# Nanobody recognition of a putative heavy metal transporter

The target was a putative heavy metal transporter from Gluconacetobacter diazotrophicus, possibly a single domain of it.

Target sequence: MNSRARAIRNGLRHRKDGAMDAITLKIGGMTCDGCASAVQKALERTNGVSTASVSMTPAPRAAVTYDPNLATPATLCTAVQDAGYDVTV

Starting nanobody, numbered sequentially along the chain: QVQLQESGGGLVQAGGSLRLSCAAAGRTDSIVAMGWFRQAPGKEREFVGTMDIKYGITYYADSVKGRFIISRDNAKNTVYLQMNSLKPEDTAVYYCAAWARTRRPYRYDIYWGQGTQVTVSS

Folding the sequences together gives this model.
């Protein structure tokens, strides 16, 4: 029995509605505000990314919305790595 | 320039398995990720899963997680989609995609295969 309405209860109704998906990336090696700005800029420059919000609290992470026809979790992670930081989904 | 060729599609009964292949040619050294999308009749194309090429880490849509497995060959020019526990709603044309570096940082060109039909009967 599938957990019905989990996506609905979380408020995420359509992954492809409006052509945008959302993901949170866990970032390693990010210890300062300058680091967070660098990661945010790298993600914002990545084609297909609509928004990127980098937070240090409670843990270093980036919340990213993106066009799934232009970007994938793999390319978002590659952008963070190219900026010099470790990343997991 | 990257060229992608899918193969392995076909007809299978619900509960069955099928393995798709995607071979990359051309400037394959520029590829940072490869993956799969699918499009069912009357629906928009949807993400199935991707693999980053450097580390082999995979990412899947919730609808296929636990049932589909992306893997690759040793040369990293071919990725596979192992589809298990197939359901009629998995019926679609499956497209291979590759993301490749450009001269511009953080800009990735996307290349698409021509698609391979997968039909899952009840």
């Amino acid at each position: 029995m599938n957990s019905r309405a989990r996506a609905i209860r979380n408020g995420l109704r359509h992954r492809k509605d409006g052509a945008m998906d959302a993901i949170t990336l866990k970032i390693g090696g990010m210890t300062c505000d300058g680091c967070a700005s660098a990661v945010q800029k790298a993600l914002e420059r990545t084609n297909g990314v609509s928004t990127a919000s980098v937070s240090m609290t409670p843990a270093p992470r980036a919340a990213v919305t993106y066009d799934p026809n232009l970007a994938t979790p793999a390319t978002l992670c590659t952008a963070v790595q190219d900026a010099g930081y470790d990343v997991t989904v | 320039q990257v060229q992608l060729q899918e193969s392995g599609g076909g007809l299978v009964q619900a509960g069955g398995s099928l393995r798709l292949s995607c071979a990359a040619a051309g400037r394959t050294d520029s590829i940072v990720a490869m993956g799969w999308f699918r499009q069912a009749p009357g629906k928009e194309r949807e993400f199935v899963g991707t693999m980053d090429i450097k580390y082999g880490i995979t990412y899947y849509a919730d609808s296929v997680k636990g049932r589909f497995i992306i893997s690759r060959d040793n040369a990293k020019n071919t990725v596979y989609l192992q589809m298990n526990s197939l359901k009629p709603e998995d019926t679609a044309v499956y497209y291979c995609a590759a993301w490749a570096r450009t001269r511009r940082p953080y800009r990735y060109d996307i290349y698409w295969g021509q698609g391979t039909q997968v039909t899952v009967s009840s």

All structures and binding outcomes here were computed, and no affinity was measured.

1. The first trial combined V32I, A33Q and Y106F, and predicted affinity fell sharply. In the starting binder, Val32 of CDR1 had rested on target Thr78, with Ala33 at the edge of the contact. Tyr106 of CDR3 had lain against target Ala42, Arg45, Thr46, Ala79 and Asp82. The variant could not be placed reliably, so crowding in CDR1 and loss of the tyrosine hydroxyl were only possible explanations.

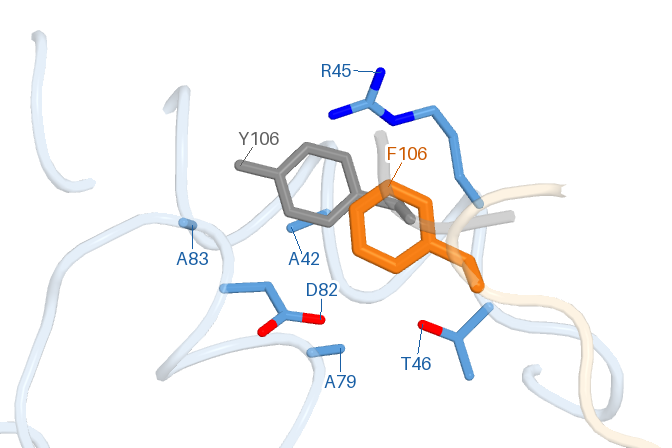
Y106F beside target Ala42, Arg45, Thr46, Ala79 and Asp82, with the old side chain gray, the new one orange and target residues blue. Here and below, any dashes link polar atoms that lie close in one sampled model; the discussion ignores those that don't recur across predictions.

2. W99I with Y106W was predicted to weaken binding greatly relative to the starting design. The binder's Trp99, in CDR3, had hydrogen-bonded to the backbone of target Leu70 and covered Thr72 and Thr75. Isoleucine has no side-chain donor for that bond, and tryptophan may have been too bulky for the Tyr106 site. No dependable model emerged to test either idea.

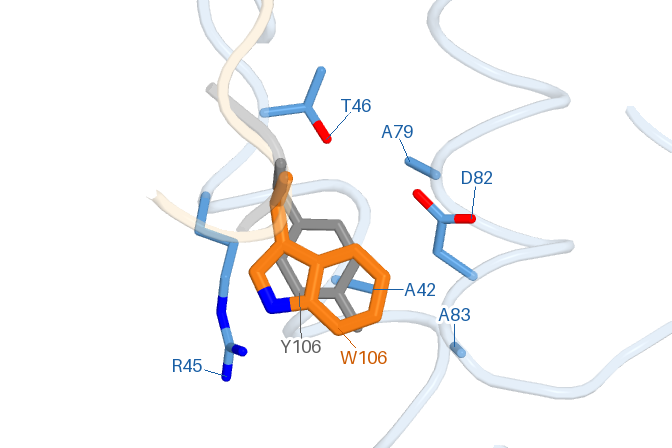
Y106W among target Ala42, Arg45, Thr46, Ala79 and Asp82.

3. When W99M was paired with R107H, predicted affinity fell far below that of the start. Methionine replaced the binder's indole with a flexible chain, while Arg107 of CDR3 had only grazed target Arg45 and Asn47. The variant's position was uncertain, leaving the share of each change unknown.

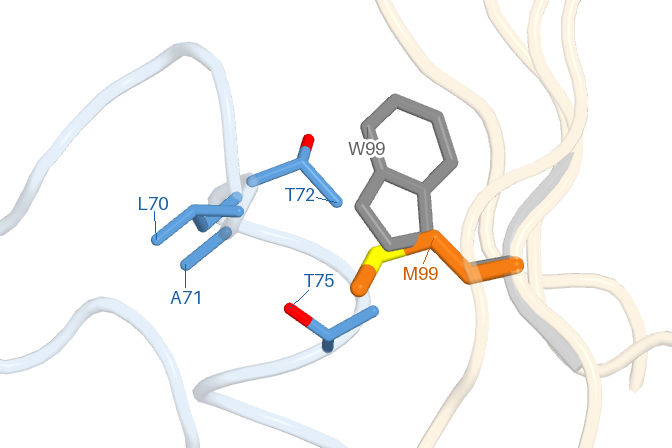
W99M, overlaid on the earlier pose, near target Leu70, Ala71, Thr72 and Thr75.

4. Y55R, I57T and W99E together were predicted to weaken binding severely, and the starting design remained the best so far. In the binder's CDR2, Tyr55 had leaned on target Gln81, whereas Ile57 had no lasting contact. Three largely hydrophobic side chains became polar or charged at once, but without a credible complex the loss could not be traced to any one.

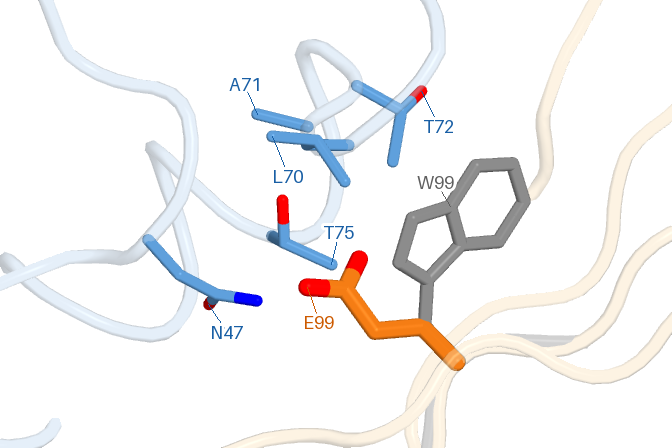
W99E, overlaid on the earlier pose, near target Asn47, Leu70, Thr72 and Thr75.

5. With Y59W and R107Q, predicted affinity rose, and both changes were carried forward. In CDR2, Trp59 kept the tyrosine's contacts with target Pro73, Ala74 and Cys77, and exchanged Val89 for Ile23. The larger ring plausibly suited this nonpolar patch between helix and strand. The binder's Gln107 formed a hydrogen bond to the backbone of target Arg45, and removing a positive charge near that arginine may also have helped.

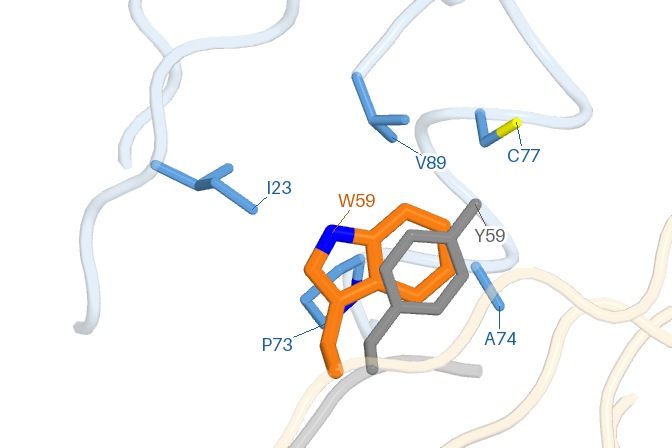
Y59W against target Ile23, Pro73, Ala74, Cys77 and Val89.

6. V32L and Y108P made predicted affinity fall steeply from the best design so far. Tyr108 of CDR3 had packed against target Thr46, Thr75 and Thr78, with its backbone hydrogen-bonded to Asn47. Proline lacks both the aromatic ring and the backbone NH, and leucine added bulk at binder position 32, beside target Thr78. Either could have disturbed the fit, though no reliable pose was found.

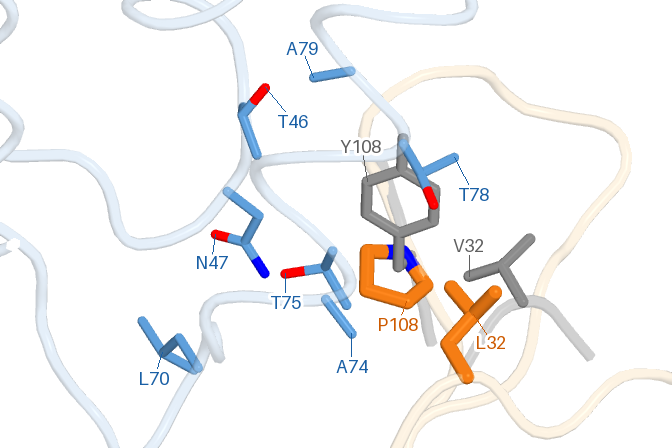
Y108P and V32L near target Thr46, Asn47, Thr75 and Thr78.

7. The pair Y55R and W99P was predicted to strengthen binding and gave the new best design so far. The binder's Arg55 traded packing on target Gln81 for a salt bridge with Asp86. Pro99 touched only target Thr75, so the tryptophan's hydrogen bond was evidently dispensable here. The binder also shifted. Its framework residues Phe37, Glu44 and Arg45 engaged target Thr72, Arg15 and the Pro68 backbone, respectively, while its Thr50 left target Thr72 and its Trp59 left Ile23. The gain may have come from the new charge pairs, the altered seating or both.

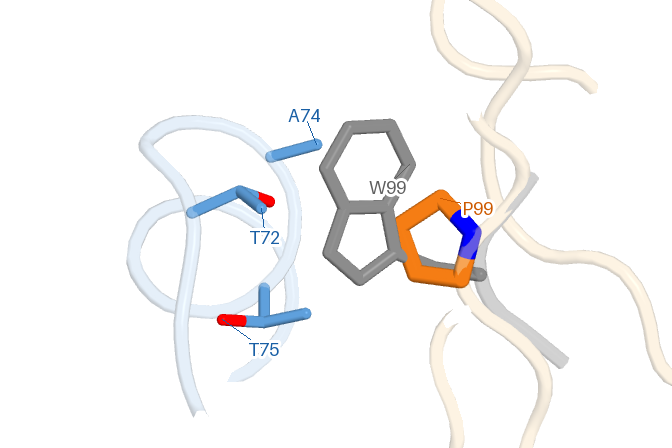
W99P, with the old binder overlaid on the new pose, near target Thr72, Ala74 and Thr75.

8. After V32T, P99I and I110E, predicted affinity fell a long way. Ile110 of CDR3 had lain along target Leu70, Ala71 and Thr72. Glutamate brought a negative charge to that uncharged stretch, and threonine made binder position 32 more polar. The modelled placement was too doubtful to show whether these changes or Ile99 were responsible.

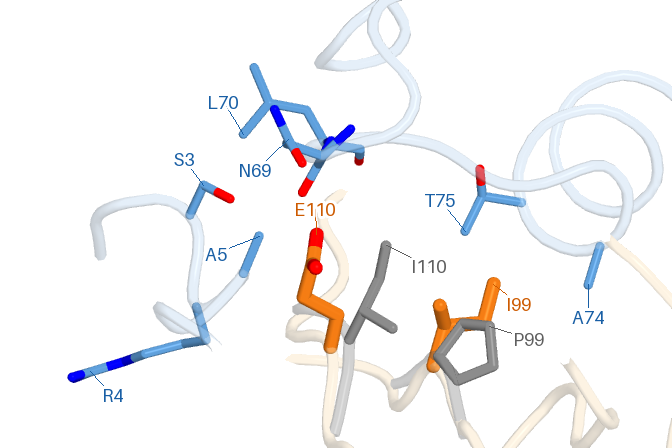
I110E and P99I, overlaid on the earlier pose, near target Asn69, Leu70, Ala74 and Thr75.

9. D52N, P99E and I110R were predicted to strengthen binding, and all three entered the best design so far. In CDR2, Asp52 had hydrogen-bonded to target Gln81. Asn52 kept that bond, added one to Thr78 and packed against Ala74 and Cys77, perhaps because a neutral amide can both donate and accept hydrogen bonds. The binder's Glu99 stayed on target Thr75, while Arg110 merely brushed the loop from Pro68 to Thr72.

The pose moved again, bringing binder Ala33, Thr50 and Ile57 onto target Ala74, Thr72 and Val87, and breaking the framework bonds to Arg15 and Pro68. Both Arg55 and Glu99 had been in the fourth trial's variant, so their effect apparently depended on the residues around them.

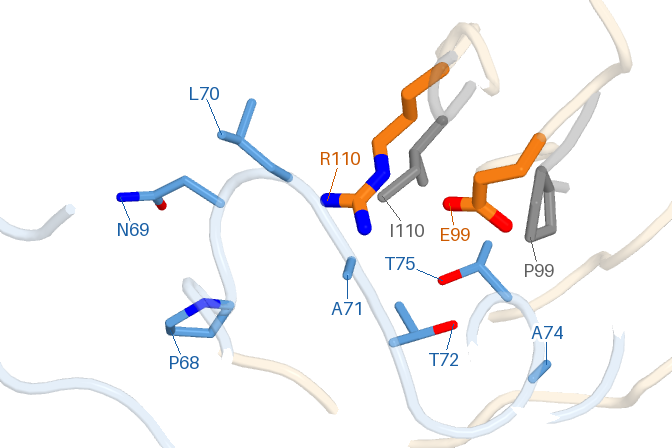
I110R and P99E near the target stretch from Pro68 to Thr75.

10. Y108R with R110T caused a large fall in predicted affinity. By now the binder's Tyr108 also hydrogen-bonded to target Asp82. Arginine might have paired with that carboxylate, but could hardly reproduce the ring's packing against the threonines. Since Arg110 had made little contact, position 108 was the likelier cause, although the variant yielded no trustworthy pose.

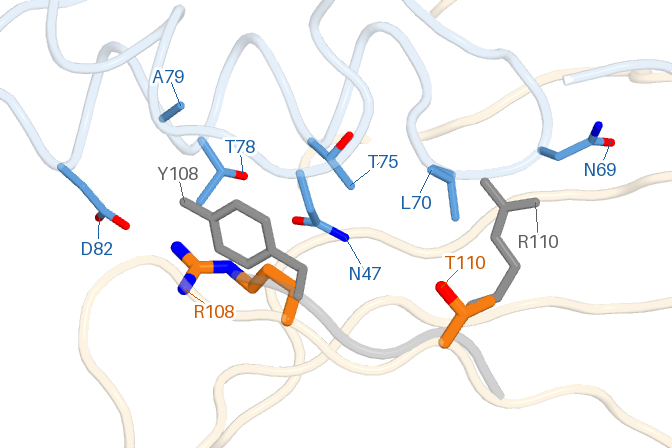
Y108R and R110T, overlaid on the earlier pose, near target Leu70, Thr75, Thr78 and Asp82.

11. The combination of A33R, M51V and W59L was predicted to weaken binding substantially. The binder's Trp59 had spanned target Ile23, Leu25, Pro73, Ala74 and Cys77, a broad surface for leucine to cover. Ala33 had sat against target Ala74, probably leaving little room for arginine, while Met51 of CDR2 was peripheral. These readings remained tentative because the variant's placement was unresolved.

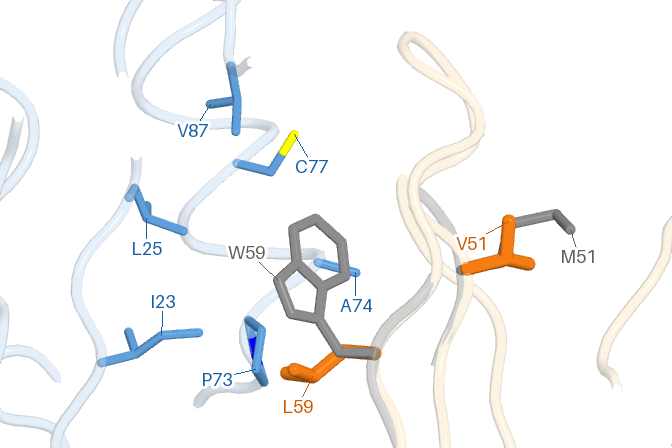
W59L and M51V, overlaid on the earlier pose, near target Ile23, Leu25, Pro73, Ala74 and Cys77.

12. Predicted affinity fell markedly with N52D, Y106H and Y108W. The binder's His106 kept the backbone hydrogen bond to target Asn47, but its side chain engaged only Arg45. Trp108 retained target Thr75 and Thr78 while losing Thr46 and the bonds to Asn47 and Asp82. Asp52 touched only target Cys77, and Gln107 lost its bond to target Arg45. Aromatic character alone did not seem enough to replace the two tyrosines.

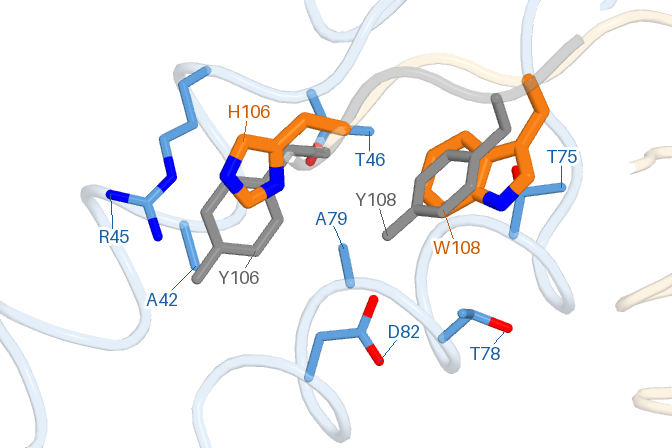
Y106H and Y108W among target Ala42, Arg45, Thr46, Thr75, Thr78 and Asp82.

13. N52T with R55Q left predicted affinity about level, and neither was adopted. The binder's Thr52 still packed against target Ala74 and Cys77 but made neither of asparagine's hydrogen bonds. Gln55 gave up the salt bridge to target Asp86 and bonded to Gln81 instead. That new bond may have compensated in part, and the lost polar contacts appeared not to be essential.

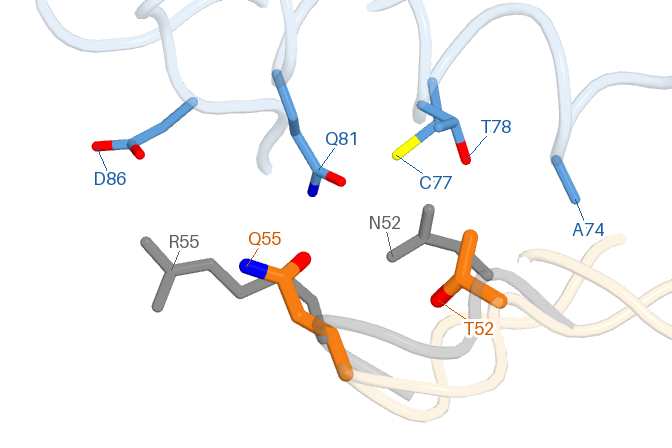
N52T and R55Q near target Ala74, Cys77, Thr78, Gln81 and Asp86.

14. N52L and P105T were predicted to weaken binding. The binder adopted a different pose, with Leu52 against target Ala38, Val39 and Ala83. In CDR3, Pro105 had skimmed target Arg45, whereas Thr105 lay on Asp86. A larger nonpolar residue may have fitted the old site of Asn52 poorly, or losing proline may have loosened the loop.

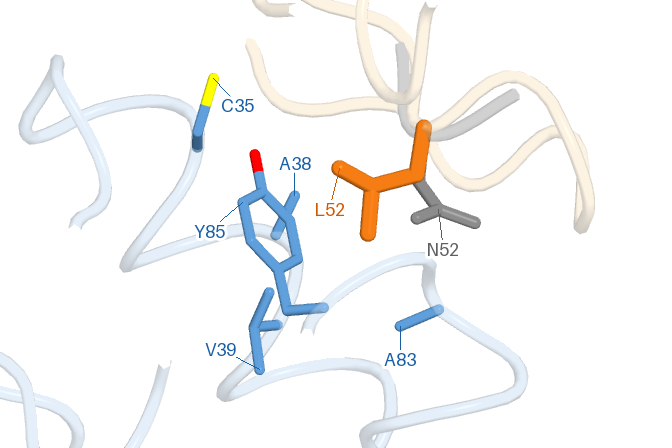
N52L, with the old binder overlaid on the new pose, near target Ala38, Val39 and Ala83.

15. N52R and Y108S brought a steep fall in predicted affinity. Arginine put a long, charged chain where the binder's Asn52 had nestled against the target helix, and serine removed the ring of Tyr108. Crowding at one site and a gap at the other were plausible, but no convincing complex was obtained.

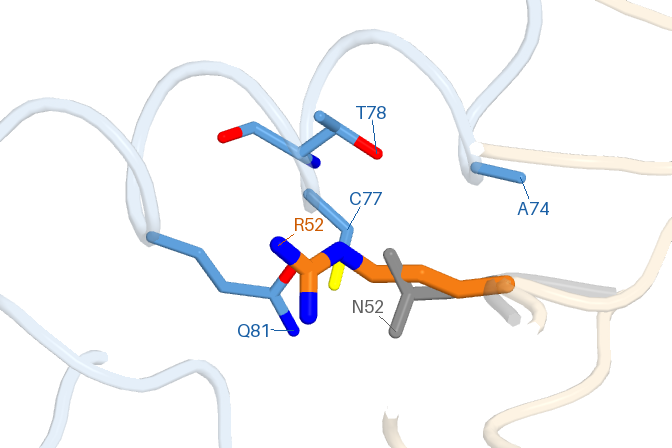
N52R, overlaid on the earlier pose, near target Ala74, Cys77, Thr78 and Gln81.

16. V32Y, P105Q and Y108N were predicted to weaken binding greatly. The binder's Tyr32 still met target Thr78, and Gln105 found no stable partner. Asn108 scarcely reached target Thr75, and the neighboring Tyr106 lost target Ala42 and Thr46, suggesting that the two tyrosines had supported each other. A new hydrogen bond from binder Glu99 to target Thr75 did not make up the difference.

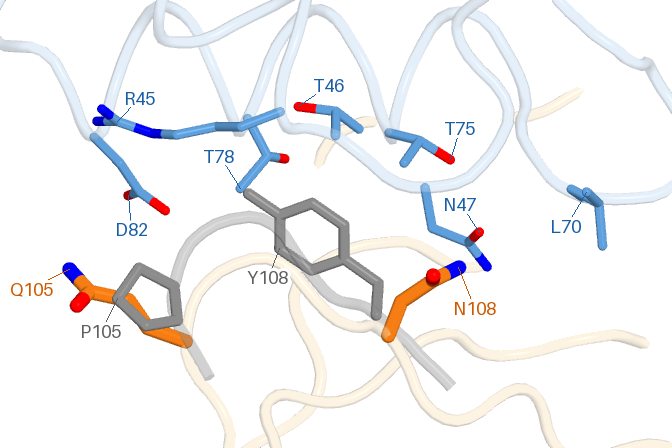
Y108N and P105Q near target Arg45, Thr46, Asn47, Thr75, Thr78 and Asp82.

The best design overall came from the ninth trial and carried D52N, Y55R, Y59W, W99E, R107Q and I110R. Its interface was modelled with confidence, and its predicted affinity was far above that of the start.

Final sequence: QVQLQESGGGLVQAGGSLRLSCAAAGRTDSIVAMGWFRQAPGKEREFVGTMNIKRGITWYADSVKGRFIISRDNAKNTVYLQMNSLKPEDTAVYYCAAEARTRRPYQYDRYWGQGTQVTVSS

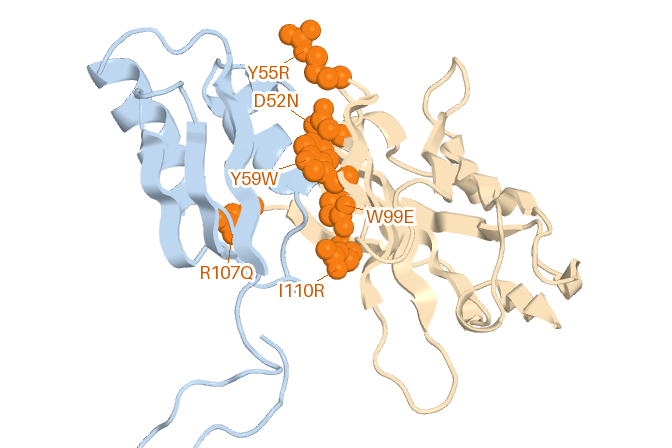
The final complex, with the target pale blue, the binder pale orange and side chains that differ from the start as orange spheres.

Every trial combined changes, so preferences at single positions remained inferences. The predictions favored tyrosines at binder positions 106 and 108, packed against the target helices bearing Arg45 and Thr78, with backbone hydrogen bonds to target Asn47. They also favored a broad aromatic ring at binder position 59, over target Ile23, Leu25, Pro73, Ala74 and Cys77, and a compact, neutral polar side chain at position 52. Around these, binder Gln107 bonded to the target Arg45 backbone, while Arg101 and Arg55 paired with target Asp82 and Asp86, although the latter bridge appeared replaceable. Positions 99 and 110 accepted quite different side chains, but only in certain combinations. The predictions argued against replacing either tyrosine or Val32, enlarging Ala33, shrinking position 59 to leucine, or placing leucine or arginine at position 52.